Researcher: A phenylalanine juts from a loop of the target, beside two acidic residues. The target is the chemotaxis protein CheW from a Bacillota bacterium, and the design is a 77-residue helical minibinder.

Target sequence: MDITDIVKQPNGAEEDEEQVQQITFLVDTEEYGVDALQVKEIIRYLPSVKVPNAPEPILGVINFRGEVIPVVDLRRTFGLSPLQIDEFTVIVIAETEGKIFGMAVDRILDMVNVPLSKLNENSGTITKDDRKHLKTMVKINGRLILILDLNKLIAFDTDDLKSLENK

Starting binder: MDYYKLEGFLGKRSFAEELTEEEEEEALEELRSMIEEVKEEEKGASEESRRRLRALIIIAVIEFRLLVFRRRRRRRR

Folding the sequences together gives this model.
């Protein structure tokens, strides 16, 4: 097994990365995914501090490594029944376009490889209320994974998010 | 093993940019050891404690995979 490594020169082993790692998690009964490059950390649920007049999807704010960040409740965002906190509830800390925020979800699930081409397709078959926050849907290993568009998910004015920090 | 210690360990490392290869190896080995300790505690735990430990193990495994993923990305040149 001579893997000197590989690189098999050009051989097929060098065809780079048509795969993108996704971190997946459960919200209610469906599996959602986000790009692993956008995920900073996964922590157990911490109660957030409520902020008056926050947009409804915002549970509140938490202190993450000395920085106050907003936490979005994905069940509220998708119009689902309230999140029931238990031992599996997590906050996925993510960053998009320089903005750091948390997503409260029912449970973390997996890391999966998704072909880049599938992530770049815009399917017109997304028909649920949450399609405005989705980039696409992919089927991997028999599982349907709803890929989130984090920019659409947190399309709040950045100043609004910062004033949530200033309680 | 306290789950805060495991989370604190992962949170103190700046996995995106600052770890040397040796620091990455040390972090992976320590995380693997912590996961094994929690798995052993699960074997003797009550049902309530087992559920909490299982939840911690799931998070730790995903964090382990994230660390490996970040290390591989950094090593590609």
């Amino acid at each position: 097994m001579d893997i000197t490594d590989i690189v098999k020169q050009p051989n097929g082993a060098e065809e780079d990365e048509e795969q993108v790692q996704q971190i997946t998690f459960l919200v209610d009964t469906e599996e959602y995914g986000v790009d692993a490059l956008q995920v900073k950390e996964i922590i157990r649920y911490l109660p957030s501090v409520k902020v008056p007049n926050a947009p409804e999807p915002i549970l509140g704010v938490i202190n993450f490594r000395g920085e106050v960040i907003p936490v979005v409740d994905l069940r509220r965002t998708f119009g689902l029944s309230p999140l029931q906190i238990d031992e599996f509830t997590v906050i996925v800390i993510a960053e998009t376009e320089g903005k750091i925020f948390g997503m409260a979800v029912d449970r973390i699930l997996d890391m999966v490889n998704v072909p880049l081409s599938k992530l770049n397709e815009n399917s017109g078959t997304i028909t649920k209320d949450d399609r405005k926050h989705l980039k696409t849907m992919v089927k991997i290993n028999g599982r349907l994974i709803l890929i989130l568009d984090l920019n659409k998910l947190i399309a709040f004015d950045t100043d609004d998010l910062k004033s949530l920090e200033n309680k | 093993m306290d789950y805060y210690k495991l989370e604190g360990f992962l949170g103190k490392r700046s996995f995106a940019e600052e770890l040397t290869e040796e620091e990455e190896e040390e972090a992976l080995e320590e995380l693997r050891s912590m996961i094994e300790e929690v798995k052993e505690e699960e074997k003797g735990a009550s049902e309530e404690s087992r559920r909490r430990l299982r939840a911690l193990i799931i998070i730790a495994v995903i964090e382990f995979r994230l660390l490996v993923f970040r290390r591989r990305r950094r090593r590609r040149r």

How does the binder sit on it?

Modeller: Its third helix runs from that phenylalanine, target F88, across the strands bearing I42 and M111 to L37. All structures and effects here are computed predictions, and none has experimental confirmation. Each variant is compared with the baseline, the best design so far.

Researcher: What does R32->D do?

Modeller: It ranks lower. Binder R32, in the second helix, has no consistent contact with the target, yet with aspartate the model finds no reliable bound arrangement. Reversing the charge might disturb the binder itself, but the contacts don't explain the result.

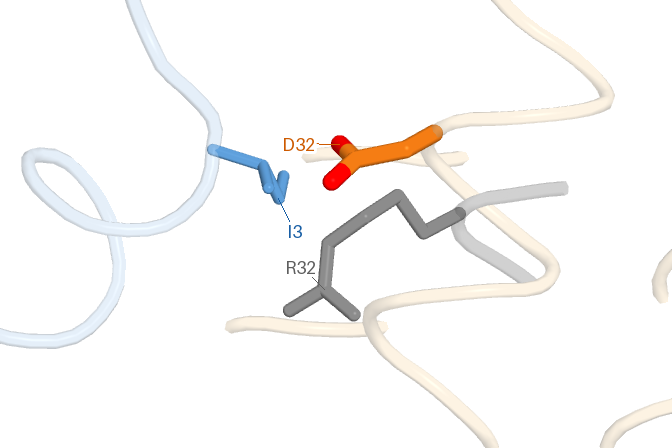
R32->D near target I3, with the old side chain gray, the new one orange and target residues blue. The close-ups each come from a single predicted structure, whose polar contacts are dashed; the text follows the consensus of the predictions, so the two can differ.

Researcher: And R70->Y, in the third helix?

Modeller: That variant is less likely to bind, by the model. Binder R70 hydrogen-bonds to the backbone of target V39 and K40, and with tyrosine the binder's placement becomes uncertain. Arginine's long, flexible side chain and multiple donors suit backbone carbonyls in a way that a rigid phenol probably cannot copy.

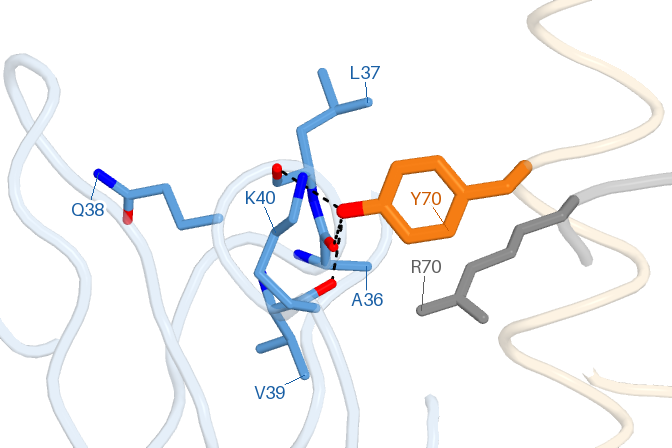
R70->Y with target A36, L37, Q38, V39 and K40.

Researcher: How does I58->E fare, in the same helix?

Modeller: It ranks far higher and becomes the baseline. Binder I58 rests against target F88. Glutamate keeps that contact and adds a salt bridge to target R107, so its carbon stem seems to serve the ring while its tip pairs with the charge. Elsewhere, the backbone hydrogen bond to target R65 passes from binder G11 to R13, and binder L66 leaves target M111.

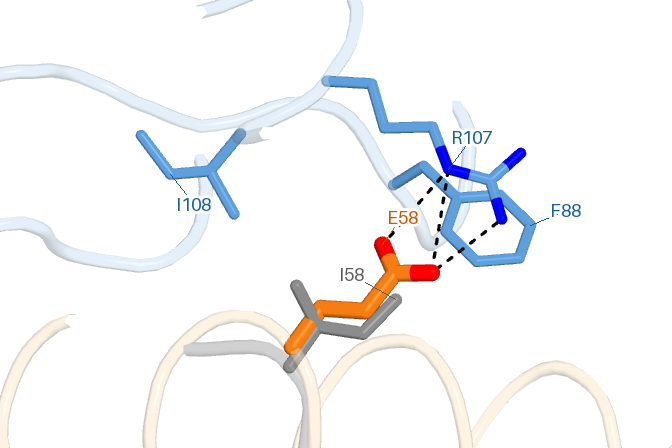
I58->E with target F88, R107 and I108.

Researcher: What about R54->F, a turn earlier?

Modeller: The change is predicted to impair binding severely. Binder R54 lies against target F88, whereas phenylalanine only grazes it, and binder R13 loses its bond to target R65. Two aromatic rings need the right geometry to pair, and the flexible arginine probably fits this spot more easily.

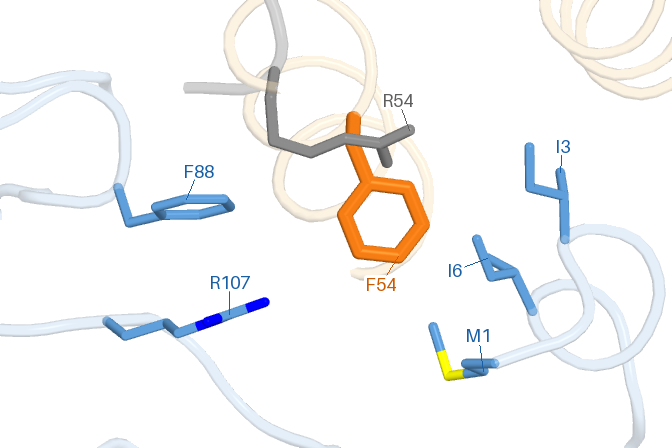
R54->F with target M1, I3, I6, F88 and R107.

Researcher: And R65->Y on the binder?

Modeller: It ranks lower. The arginine forms a salt bridge with target D110 and leans on M111. Tyrosine keeps M111 and reaches target I6 and V7, while binder L66 regains M111. But the salt bridge goes, as does a hydrogen bond from binder Y3 to target R44. The added nonpolar contact apparently cannot make up for those polar pairings.

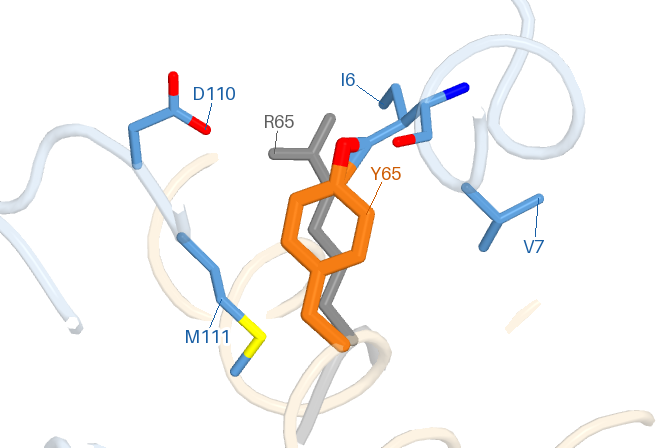
Binder R65->Y with target I6, V7, D110 and M111.

Researcher: What happens with A55->G?

Modeller: By the model, this variant is less likely to bind. The methyl group of binder A55, in the third helix, nestles against target E87 and F88, and glycine hardly reaches either. Glycine also tends to loosen helices, so both effects may contribute here.

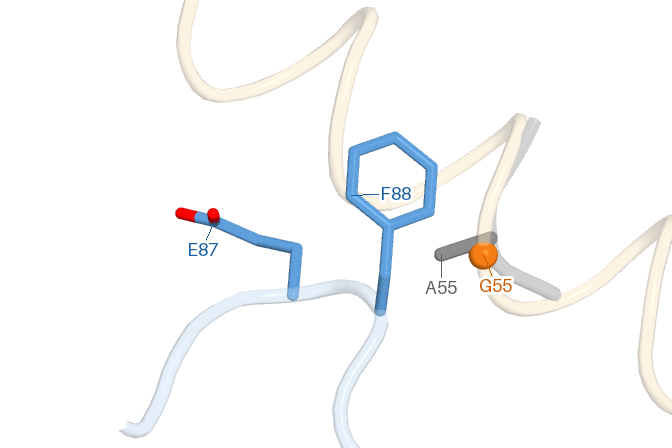
A55->G with target E87 and F88.

Researcher: How about E63->W, midway along that helix?

Modeller: It ranks below the baseline. Binder E63 lies along target E41 and hydrogen-bonds to the backbone of I42. Tryptophan still touches E41 but loses the bond, and binder R51 slips off target E87. A strand edge offers backbone groups for pairing, and the indole seems a poor substitute for a carboxylate there.

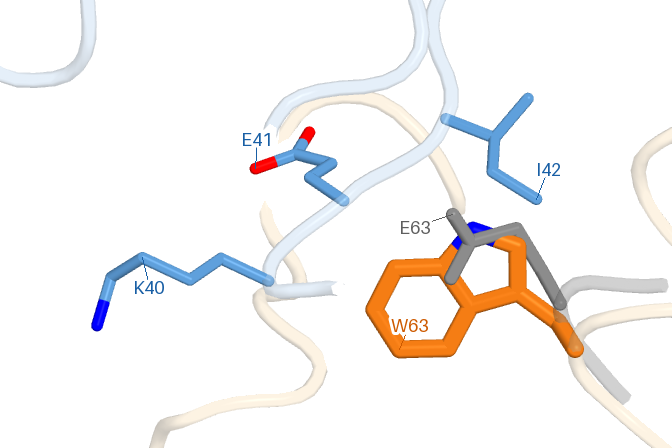
E63->W with target K40, E41 and I42.

Researcher: And A55->K?

Modeller: It ranks far lower. The close fit of binder A55 against target E87 and F88 gives way to a complex the model cannot place with confidence. Target D86 and E87 might seem to invite a positive charge, but there is probably no room for so long a side chain.

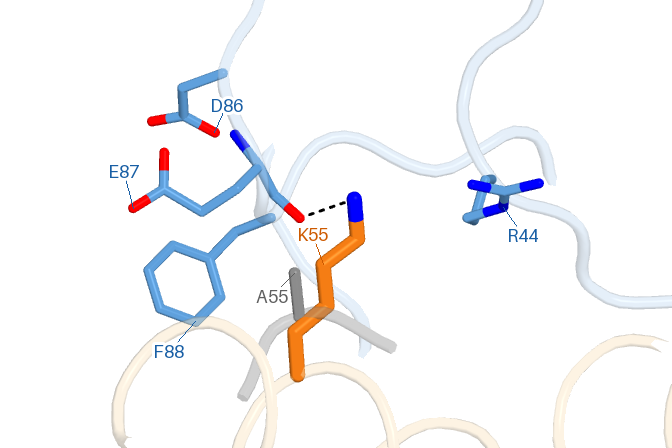
A55->K with target R44, D86, E87 and F88.

Researcher: What does I59->R do?

Modeller: Binding is predicted to suffer greatly. Binder I59, in the third helix, sits against target I42, R44 and V90. Arginine keeps the latter two but loses I42, and puts a positive charge beside target R44 on a largely nonpolar patch, which is likely unfavorable. Binder Y3, R13 and L66 also lose their contacts with target R44, R65 and I23, respectively.

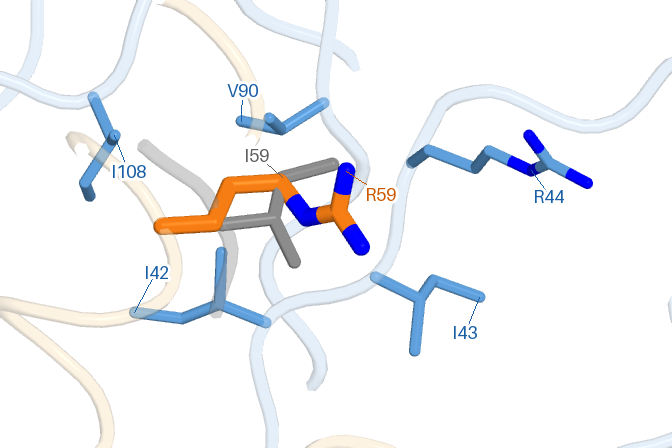
I59->R with target I42, I43, R44, V90 and I108.

Researcher: And E63->D?

Modeller: The model makes it much less likely to bind. Aspartate has the same charge but is a carbon shorter, and it only brushes target I42, without the backbone bond or the E41 contact. Binder L28 picks up target V7, but binder E7 loses its salt bridge to target R44 and binder R13 its bond to target R65. Reach appears to matter here, since charge alone does not preserve the interaction.

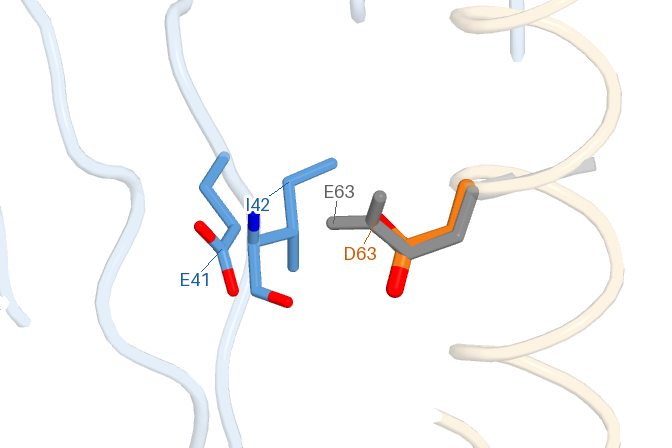
E63->D with target E41 and I42.

Researcher: What of F64->Y on the binder?

Modeller: It ranks higher, and is carried forward with E58. This third-helix phenylalanine makes no lasting target contact, whereas tyrosine touches I6 near the target's N-terminus. Binder G11 also recovers its backbone bond to target R65. The hydroxyl lengthens the side chain and tolerates water, which may suit the rim of an interface.

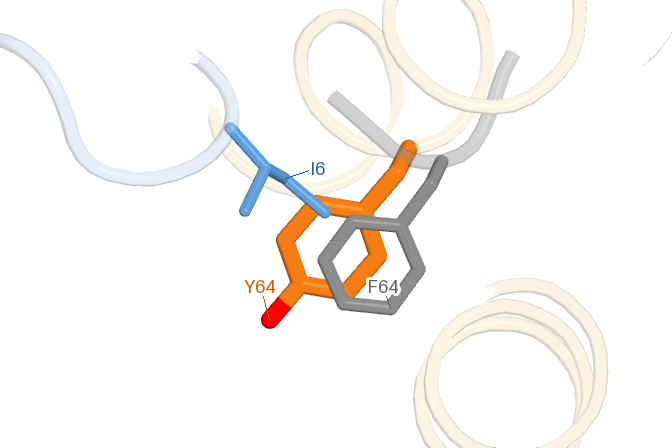
Binder F64->Y with target I6.

Researcher: How does A55->G fare on this baseline?

Modeller: It ranks about the same, so alanine stays. Glycine again gives up most of the contact with target E87 and F88, and the contacts don't show why that costs something only in the earlier background. The position seems to tolerate shrinking better than it tolerates lysine.

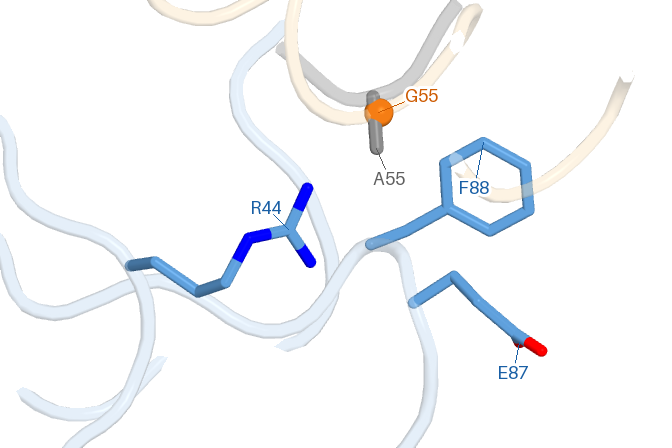
A55->G with target R44, E87 and F88.

Researcher: And I59->V?

Modeller: Predicted binding is essentially unchanged, and isoleucine is retained. Valine no longer reaches target V90 but holds I42 and R44, while binder E7 and L56 settle against target R44. Set beside the arginine variant, this suggests that a branched, nonpolar side chain on I42 matters more than reaching V90.

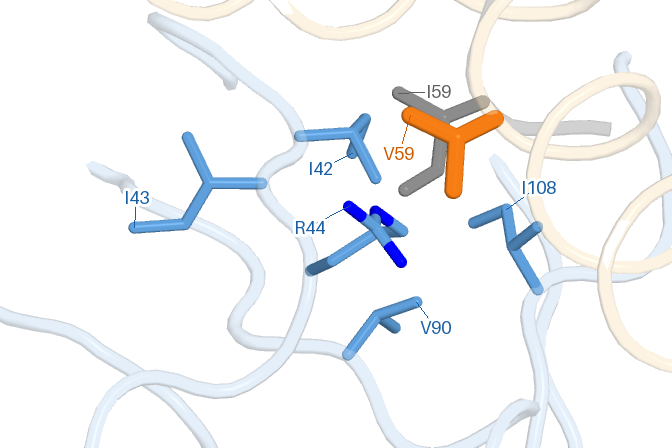
I59->V with target I42, I43, R44, V90 and I108.

Researcher: What about V61->L, also in the third helix?

Modeller: It ranks level with the baseline and is not kept. Binder V61 touches target I6, and leucine touches target I3 instead. Trading one nonpolar contact for another on the target's N-terminal segment looks like an even exchange.

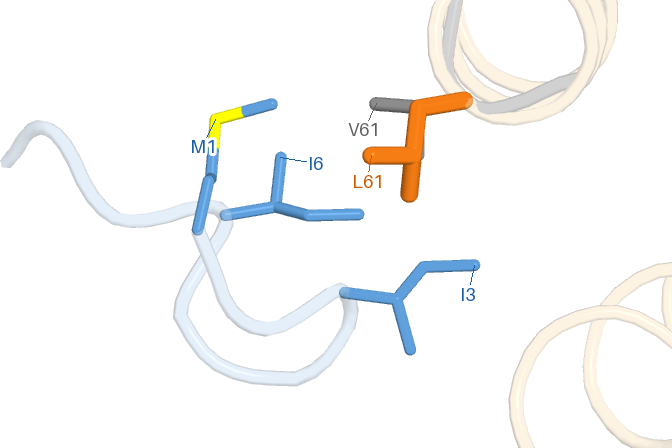
V61->L with target M1, I3 and I6.

Researcher: And E63->Y?

Modeller: The change is predicted to impair binding. Tyrosine holds no stable contact with the target, giving up both E41 and the backbone of I42. Tryptophan, aspartate and tyrosine all lose that hydrogen bond and all rank lower, which points to it as the reason glutamate suits this position.

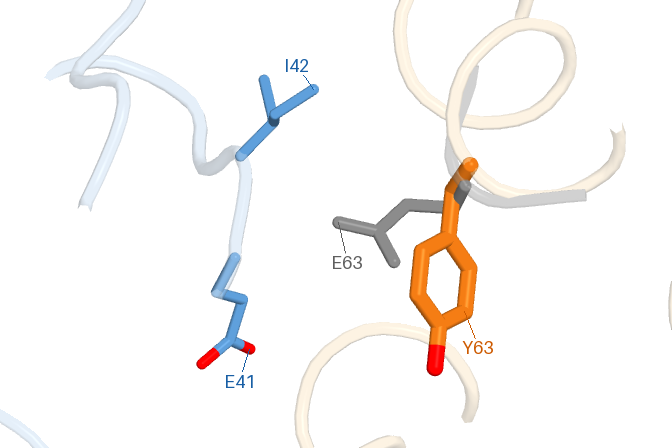
E63->Y with target E41 and I42.

Researcher: What does R13->T do, in the loop after the binder's first helix?

Modeller: This variant is more likely to bind, by the model, and becomes the baseline. Threonine keeps the backbone hydrogen bond to target R65, and neighboring binder residues close in: S14 meets target R65, and A16 meets target K40 and F64. Binder R65 does lose a hydrogen bond to the backbone of target M111. Removing a long, positive side chain near the target's arginine may let the loop settle closer.

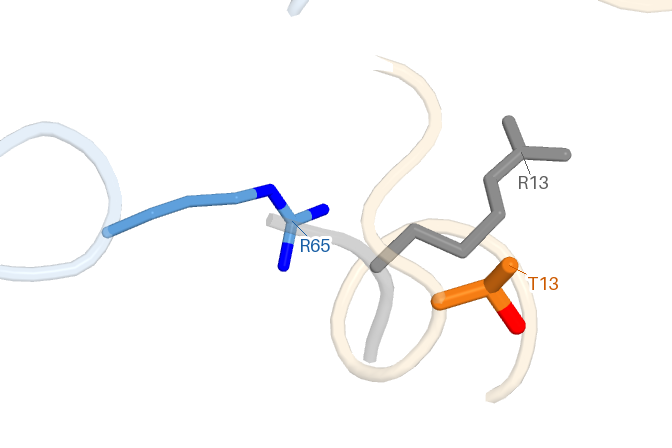
R13->T with target R65.

Researcher: And A16->S, in the same loop?

Modeller: The ranking scarcely moves, and alanine remains. Binder A16 touches target K40 and F64 and makes a backbone hydrogen bond to E41, while serine keeps only K40. The contacts don't explain why those losses cost so little.

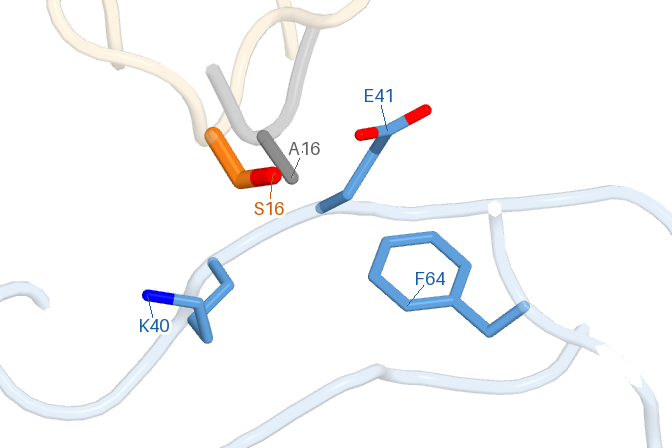
A16->S with target K40, E41 and F64.

Researcher: How about L10->R, in the first helix?

Modeller: It ranks far lower. Arginine preserves the backbone bond that binder L10 makes to target R65 and adds contact with target E41. Binder R32 and K39 also reach target I3 and M1, respectively. However, binder S14 comes away from target R65, and binder A16 from target K40 and F64. A long, charged side chain here probably displaces the loop that follows.

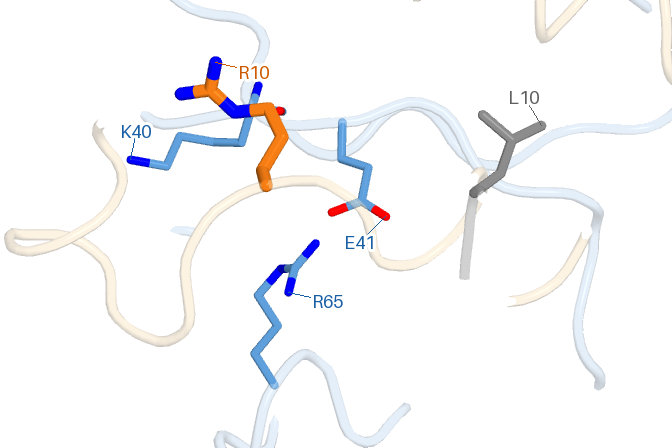
L10->R with target K40, E41 and R65, the old binder laid onto the new pose.

Researcher: Which design comes out best overall?

Modeller: The one carrying R13->T/I58->E/F64->Y. It ranks far higher than the starting binder, and its interface is predicted with confidence.

Final binder: MDYYKLEGFLGKTSFAEELTEEEEEEALEELRSMIEEVKEEEKGASEESRRRLRALIEIAVIEYRLLVFRRRRRRRR

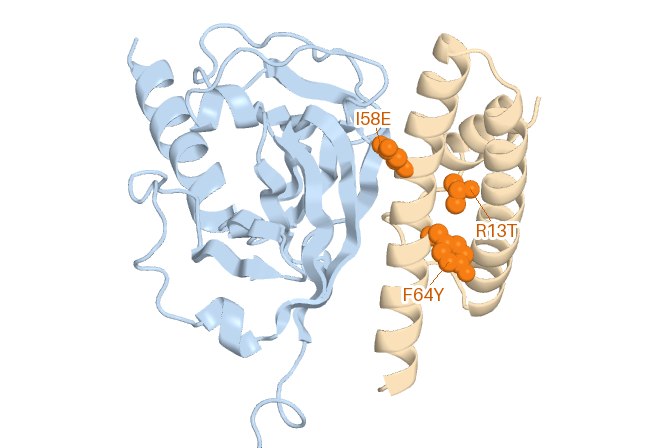
The whole final complex, with the target pale blue, the binder pale orange and side chains that differ from the start as orange spheres.

Researcher: So what does this target want from a binder?

Modeller: The predictions favor a helix with a nonpolar center and well-placed polar partners around it. Around target F88, they favor arginine at binder position 54, a small residue at 55, and glutamate at 58 to pair with target R107. In the center, position 59 suits isoleucine or valine against target I42. Binder E63 and R70 have the reach to bond with the target backbone at I42 and at V39 and K40, while binder R65 pairs with target D110. At the rim, tyrosine is preferred to phenylalanine at binder position 64.

Binder R51 adds salt bridges to target D86 and E87, and binder I62, L66 and F69 cover nonpolar ground including target I108, I23 and L37, though no variant tests those positions. Beside the helix, the model favors a close-lying loop, with threonine at binder position 13 and backbone bonds to target R65 and E41.

The predictions argue against long, positive side chains at binder positions 10, 55 and 59, against aspartate at 32 or 63, and against the aromatic replacements tried at 54, 63, 65 and 70.